User: The target is the excreted virulence factor EspC from Saccharopolyspora, or possibly one domain of it: MSESVSVSGHQALYVDLDRAPELLAELDGVREKYEAAQDVAYELSRIMPPFGDDVTVEVFRQLGERAQGGERSLFDTAQGMIDWIDGFKAAVQKAIDEHKRIDNETWMA
The starting design is a 70-residue minibinder: MSAFKRELLKLLKKTYKILKHYYRYTGDKEIGRLIKKFKNAIKNPEKVSADTLLDLLQDAKDIIKRWQNQ

This is the structural model for those sequences.
């Protein structure tokens, strides 16, 4: 059975509710990869320079900025993907729950 | 190329410079092998998945942290 779910204001996505548990598991797997990226970014941004010369300090500063230094950092890019995934998972779960409610009411009639 | 993969590549290029710095001072063969993988991924980014780029960054983080904890 397929149901339309809205993930963005510009299009509806059609979800095969019979395969929705597999989709949710795939989204969890993808979400974990973005979280792993954030973990790496966090750890890289906290690495202390092993030497105190200006060149070494600047290279480590640039690493930290790219890892977690703002809107175009890896950390923030991954967060945007996580936020999108969470919204999509919620919409899919809502469709699953509505299908179960309707199906249960039909059988009890 | 996705924005996520693009940001991974940018960070990988910065990490590559740091790995070369550590290799110069340590001679660690494991770092040397990782540098080759980094160089290959940077040269041919369309042949490398985002998952592989993330794995490479994980490996680099682990090696650097091991050296800093000695």
């Amino acid at each position: 059975m397929s149901e339309s779910v809205s993930v963005s204001g510009h299009q509806a996505l059609y979800v095969d509710l019979d395969r929705a548990p597999e989709l949710l598991a795939e989204l969890d797997g993808v979400r974990e990869k973005y979280e792993a990226a954030q973990d790496v970014a966090y750890e890289l941004s906290r690495i202390m320079p092993p030497f105190g010369d200006d060149v070494t300090v600047e290279v480590f500063r640039q690493l930290g900025e790219r890892a977690q230094g703002g809107e175009r950092s890896l950390f923030d890019t991954a967060q945007g993907m996580i936020d999108w995934i969470d919204g999509f998972k919620a919409a899919v779960q809502k469709a699953i729950d509505e299908h179960k409610r309707i199906d249960n009411e039909t059988w009890m009639a | 190329m996705s924005a996520f993969k693009r940001e991974l590549l940018k960070l990988l290029k910065k990490t590559y410079k740091i790995l070369k710095h550590y290799y110069r001072y340590t001679g660690d063969k494991e770092i040397g092998r990782l540098i080759k993988k980094f160089k290959n991924a940077i040269k041919n980014p369309e042949k490398v998945s985002a998952d592989t780029l993330l794995d490479l960054l994980q490996d680099a983080k682990d090696i650097i942290k091991r050296w800093q904890n000695q």
Where does it sit on the target?

Advisor: It lays helices 1 and 3 against a mostly helical surface. On helix 1, binder Phe4, Leu8, Leu11 and Ile18 cover a hydrophobic stretch that includes target Leu74, Leu63 and Phe60, while binder Glu7 pairs with target Arg66. On helix 3, binder Leu54 and Ile64 meet target Val40 and Ile47, and binder Asp51 and Lys65 form salt bridges with target Lys33 and Glu43. All structures here are predicted, and every change in binding is computed from them, not measured.

User: What does Q58Y do to the starting design?

Advisor: The mutant is predicted to bind worse. Binder Gln58, on helix 3, rests against target Val40. With tyrosine there is no reliable placement of the binder, so its new contacts are unknown. A rigid ring may be too bulky where a flexible amide fits. The start remains the running best.

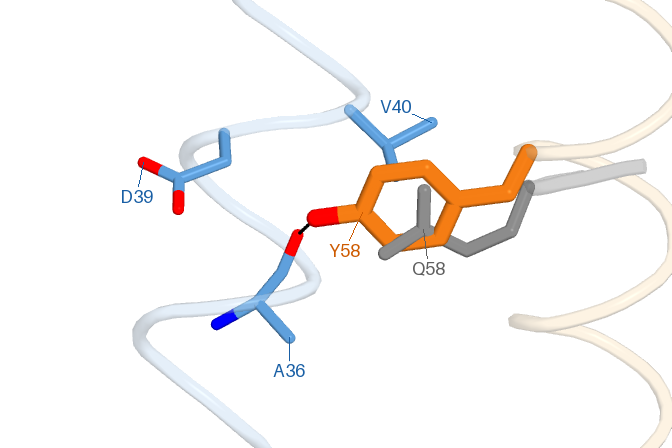
Q58Y, with the old side chain in gray, the new one in orange, and target Ala36, Asp39 and Val40 in blue. Here and below, any dashes link polar atoms that lie close in one sampled model; the text goes by what most predictions agree on, which may be fewer bonds.

User: How about D51K, L54A and K61E together?

Advisor: That mutant is far inferior by the score and is dropped. Before these helix 3 edits, binder Asp51 pairs with target Lys33, binder Leu54 covers target Ala36, Ala37 and Val40, and binder Lys61 lies against target Glu43. The mutant's pose is uncertain. Both charge reversals could bring like charges together, and alanine offers less hydrophobic surface, but their effects cannot be separated.

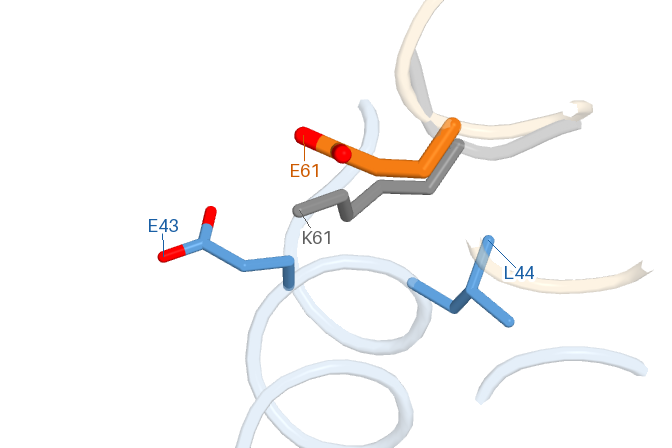
K61E near target Glu43 and Leu44, with the mutant laid onto the earlier design's pose.

User: And L8Y?

Advisor: It is expected to be a weaker binder, so leucine stays. Binder Leu8, on helix 1, makes a nonpolar contact with target Leu74, whereas the mutant has no dependable binding geometry. Tyrosine's hydroxyl may be awkward here, since burying a polar group without a partner is costly.

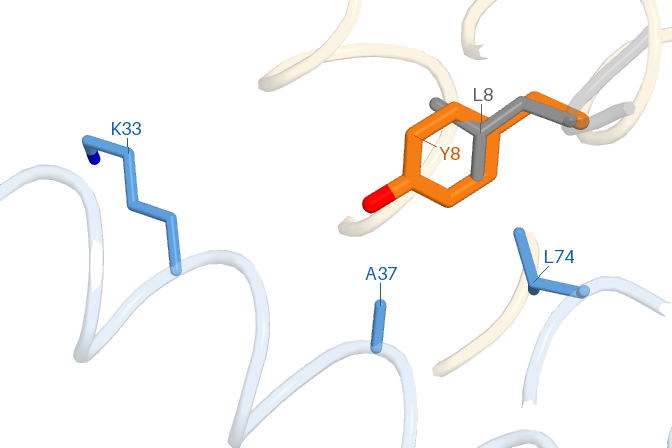
L8Y beside target Lys33, Ala37 and Leu74.

User: What happens with E7Q?

Advisor: By the score, it is inferior to the start and is not kept. Binder Glu7, on helix 1, forms a salt bridge with target Arg66 and touches target Leu74 and Thr77. How the mutant docks is unclear. Glutamine is similar in size but uncharged, which suggests that the negative charge matters.

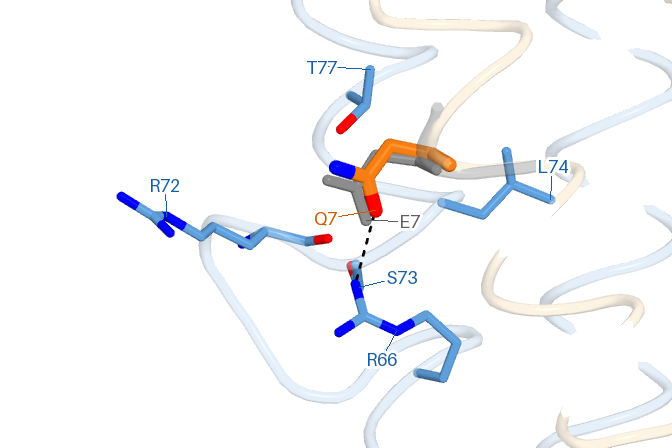
E7Q with target Arg66, Arg72, Leu74 and Thr77.

User: How does L57E fare?

Advisor: It is predicted to bind worse, leaving the running best unchanged. Binder Leu57, on helix 3, only grazes target Val40 and Leu44, and the glutamate mutant cannot be placed with confidence. Even at a light contact, a carboxylate probably sits poorly beside such nonpolar neighbors.

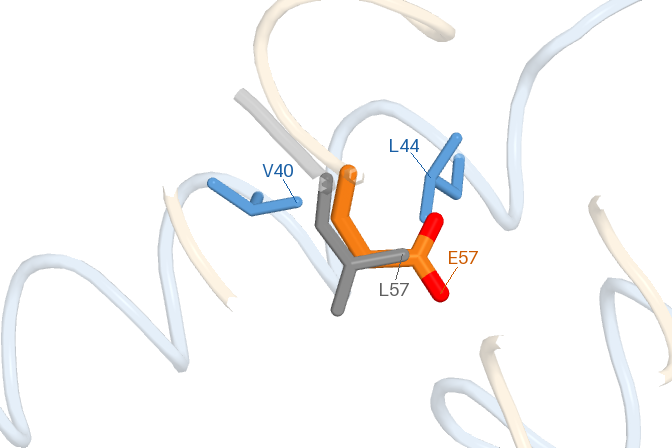
L57E next to target Val40 and Leu44.

User: What about F4T?

Advisor: A weaker binder is expected, and phenylalanine is retained. Near the start of helix 1, binder Phe4 nestles among target Tyr34, Ala37, Leu74 and Thr77. No trustworthy pose emerges with threonine, whose short, polar side chain is probably unable to span that patch.

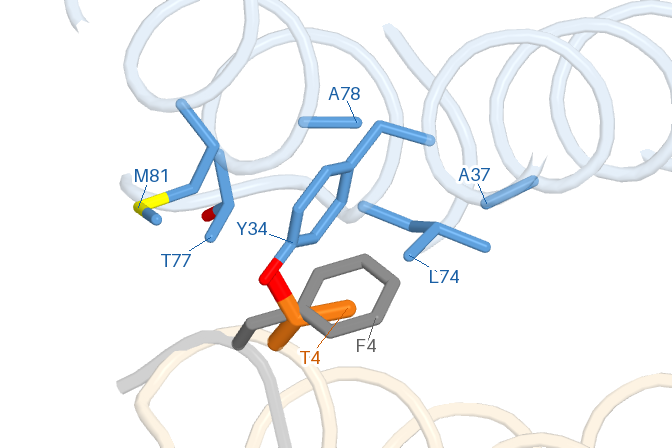
F4T among target Tyr34, Ala37, Leu74 and Thr77.

User: What does Y25R give?

Advisor: This mutant is predicted to bind better and becomes the running best. Binder Tyr25, late in helix 1, leans on Phe51 in a target loop. Arginine keeps that contact and adds a salt bridge to target Asp53, while binder His21 gains a hydrogen bond to target Thr56. Arginine likely suits this spot because its long chain can lie along the ring while its charged tip reaches the acid.

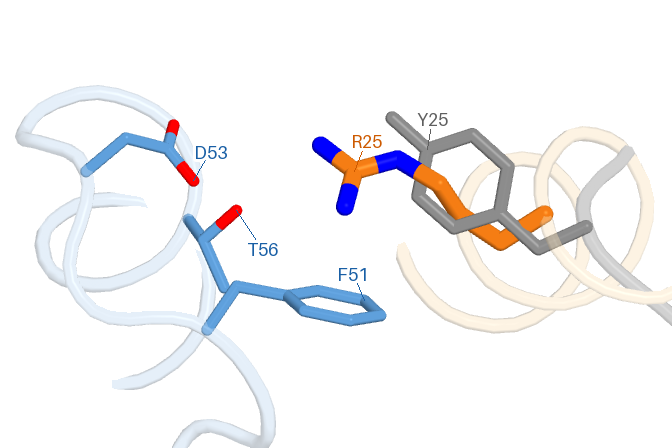
Y25R with target Phe51, Asp53 and Thr56.

User: With Arg25 in place, what do K14D, Y22I and Q68V do?

Advisor: The mutant is about level with the running best by the score, so none of the three is carried forward. On helix 1, binder Lys14 hydrogen-bonds to target Gln62; aspartate instead pairs with target Arg66, which loses its salt bridge to binder Glu7. Binder Tyr22 contacts target Pro50 and Phe60, whereas isoleucine only brushes target Pro50 and Phe51. On helix 3, Q68V trades a hydrogen bond to the backbone of target Met48 for contact with target Pro50. Gains and losses may simply cancel.

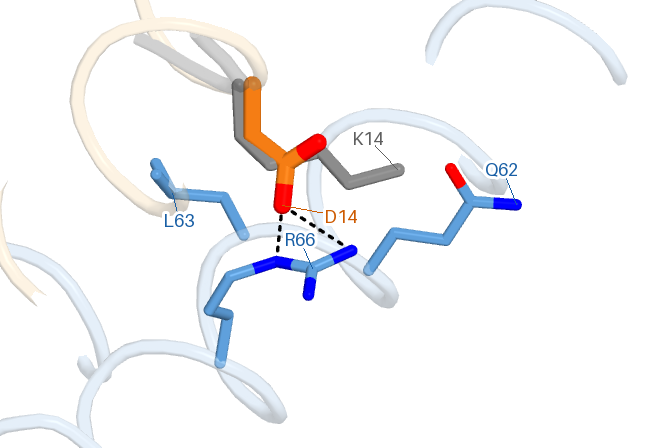
K14D beside target Gln62, Leu63 and Arg66.

User: And K10R, H21E and R25Y?

Advisor: This combination is predicted to bind far worse and is discarded. In helix 1 of the running best, Lys10 sits near the like charges of target Arg66 and Arg72, binder His21 hydrogen-bonds to target Thr56, and binder Arg25 pairs with target Asp53. The mutant's contacts cannot be read reliably. R25Y undoes a favorable edit, and binder Glu21 might repel target Asp53, though each edit's share is unknown.

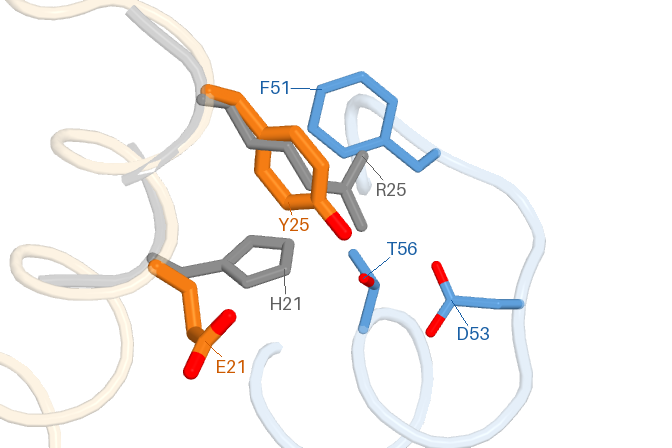
R25Y and H21E near target Phe51, Asp53 and Thr56, with the mutant overlaid on the earlier design's pose.

User: How does L11I compare?

Advisor: It is inferior by the score, so leucine remains. Binder Leu11, on helix 1, reaches target Leu44, Arg66, Ala67 and Leu74. Isoleucine keeps the others but loses target Leu44. The two side chains are isomers, so shape is the likely cause: branching nearer the backbone seems to shorten the reach.

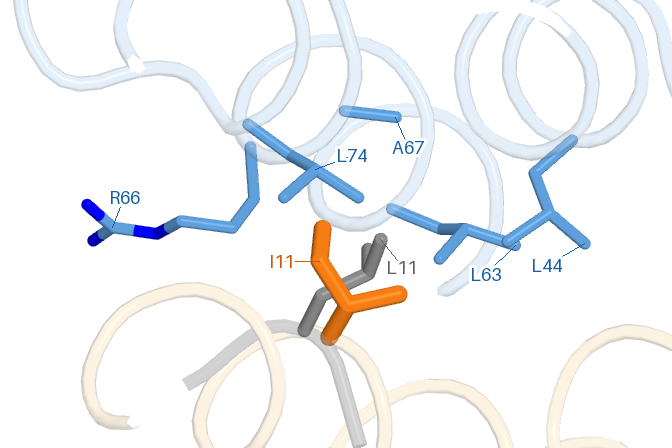
L11I among target Leu44, Leu63, Arg66, Ala67 and Leu74.

User: What is the effect of I64E?

Advisor: The mutant is expected to be a weaker binder and is set aside. Binder Ile64, on helix 3, touches target Ile47, and so does glutamate, so the contacts alone do not explain the result. Partly shielding a charge from water against a hydrocarbon side chain is a plausible cost.

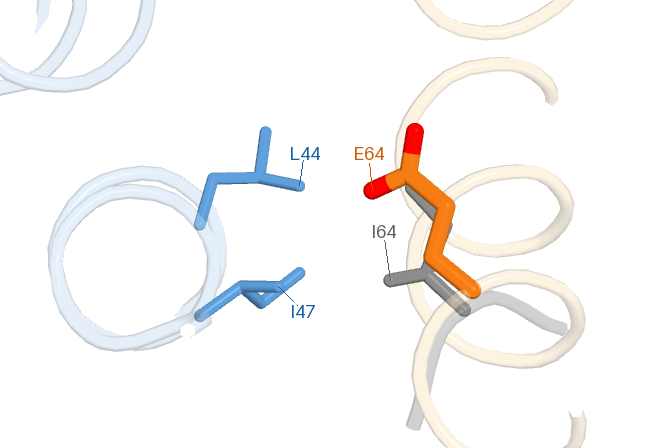
I64E next to target Leu44 and Ile47.

User: And I18S?

Advisor: It is predicted to bind far better, and Ser18 joins Arg25 in the running best. Binder Ile18, on helix 1, lies against target Val59, Phe60 and Leu63; of these, serine keeps only Phe60. Elsewhere, binder Tyr22 gains target Phe51 and binder Lys61 loses target Leu44. These contacts do not account for so large a gain. Perhaps the smaller side chain lets the helix settle more comfortably against the target.

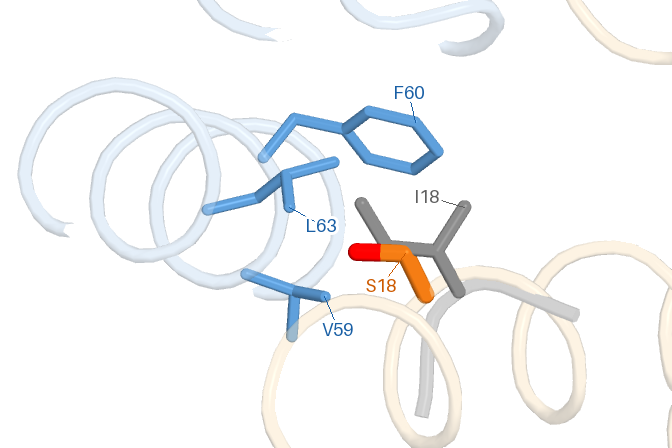
I18S with target Val59, Phe60 and Leu63.

User: What comes of K10F, Y22F and W67L on that design?

Advisor: A much weaker binder is expected, so the running best stands. Binder Phe10 still touches target Arg66, without lysine's like charge. Binder Phe22 keeps target Pro50 and Phe51 and adds target Thr56 and Phe60. On helix 3, binder Trp67 rests on target Phe60, but leucine merely skims target Pro50. Binder Ser18 also loses target Phe60, while binder Ile64 gains it. Losing the large tryptophan ring may contribute, but no edit is isolated.

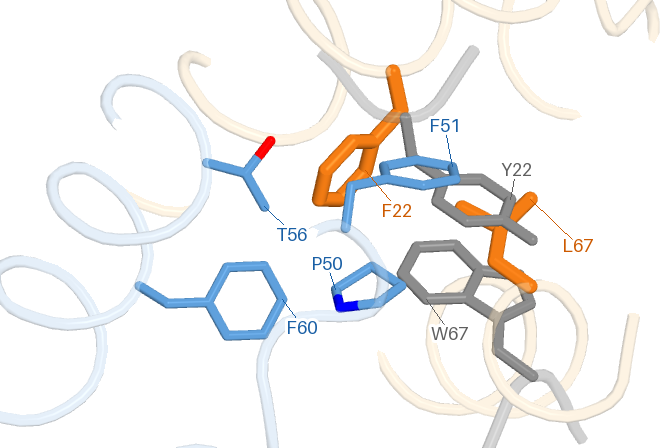
Y22F and W67L around target Pro50, Phe51, Thr56 and Phe60.

User: What about K65Q?

Advisor: It is predicted to bind about as well as the running best and is not adopted. The salt bridge from binder Lys65, on helix 3, to target Glu43 becomes a hydrogen bond, and binder Lys61 regains target Leu44. A neutral polar partner appears to be enough here.

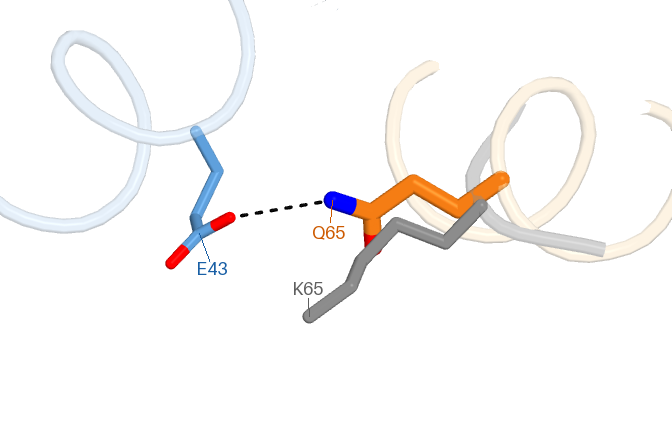
K65Q beside target Glu43.

User: How does T15V do?

Advisor: By the score it is essentially unchanged, and threonine stays. Binder Thr15, on helix 1, scarcely reaches target Leu44 and Leu63. Valine makes fuller contact with target Leu63, but other contacts shift: binder Phe4 exchanges target Leu74 for Lys33, binder Lys14 packs less on target Gln62, and binder Leu54 loses target Val40. Those shifts may offset the local gain.

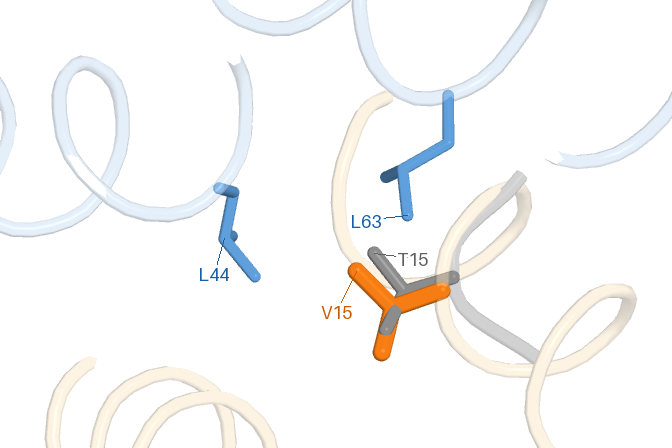
T15V near target Leu44 and Leu63.

User: And L8F, Y22I and I64L together?

Advisor: The mutant is superior by the score, and all three edits are carried forward. Binder Phe8 keeps leucine's contact with target Leu74. Binder Ile22 holds target Pro50 and Phe51, as tyrosine does, and adds target Phe60. From helix 3, binder Leu64 keeps target Ile47 and also reaches target Phe60. Binder Phe4, Thr26 and Leu57 gain target Ala78, Phe51 and Val40, respectively. Fuller hydrophobic packing is a reasonable explanation, though no single edit can be credited. Y22I also appears in the earlier neutral combination, so its value may depend on its neighbors.

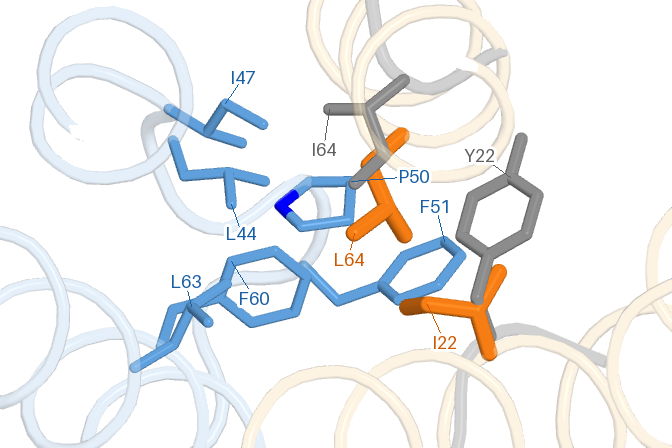
Y22I and I64L with target Ile47, Pro50, Phe51 and Phe60.

User: Which design is best overall?

Advisor: The one carrying L8F, I18S, Y22I, Y25R and I64L. It is predicted to bind far better than the start, with a confidently modelled interface. Its sequence is: MSAFKREFLKLLKKTYKSLKHIYRRTGDKEIGRLIKKFKNAIKNPEKVSADTLLDLLQDAKDILKRWQNQ

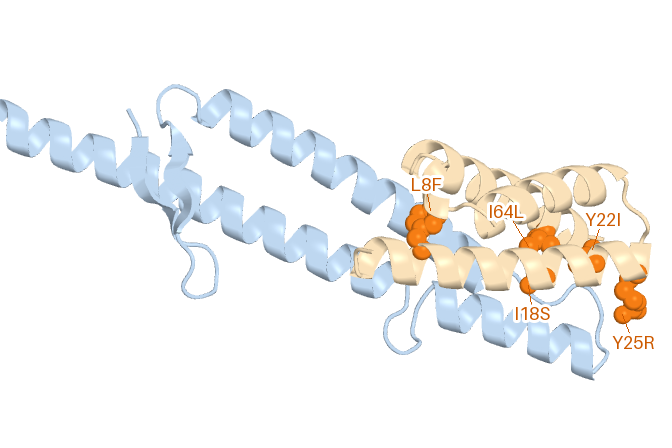
The whole final complex, with the target in pale blue, the binder in pale orange, and side chains that differ from the start as orange spheres.

User: What does this target want from a binder?

Advisor: The predictions favor a hydrophobic face spread over two helices. On binder helix 1, that means an aromatic Phe4 near target Tyr34 and Leu74, and Leu11 with the shape to reach target Leu44. On helix 3, it means nonpolar side chains at 54, 57 and 64, along target Val40 and Ile47. Around target Phe60, a small serine at binder position 18 is strongly preferred to isoleucine. Binder Ile22 and Leu64 are favored there too, though only as a set with Phe8.

They also favor matched polar partners around that face: binder Glu7 for target Arg66, and binder Arg25 for target Asp53, with binder His21 bonding to target Thr56 and binder Asp51 pairing with target Lys33. Binder position 65 accepts lysine or glutamine, and 15 accepts threonine or valine.

The predictions argue against glutamate at binder positions 57 and 64, tyrosine at 8 or 58, threonine at 4, isoleucine at 11 and removing the charge at 7. The largest predicted losses come from combined edits, so they suggest caution about reversing the charges at 51 and 61, trimming Leu54 or Trp67, or disturbing His21 and Arg25, without showing which change does the harm.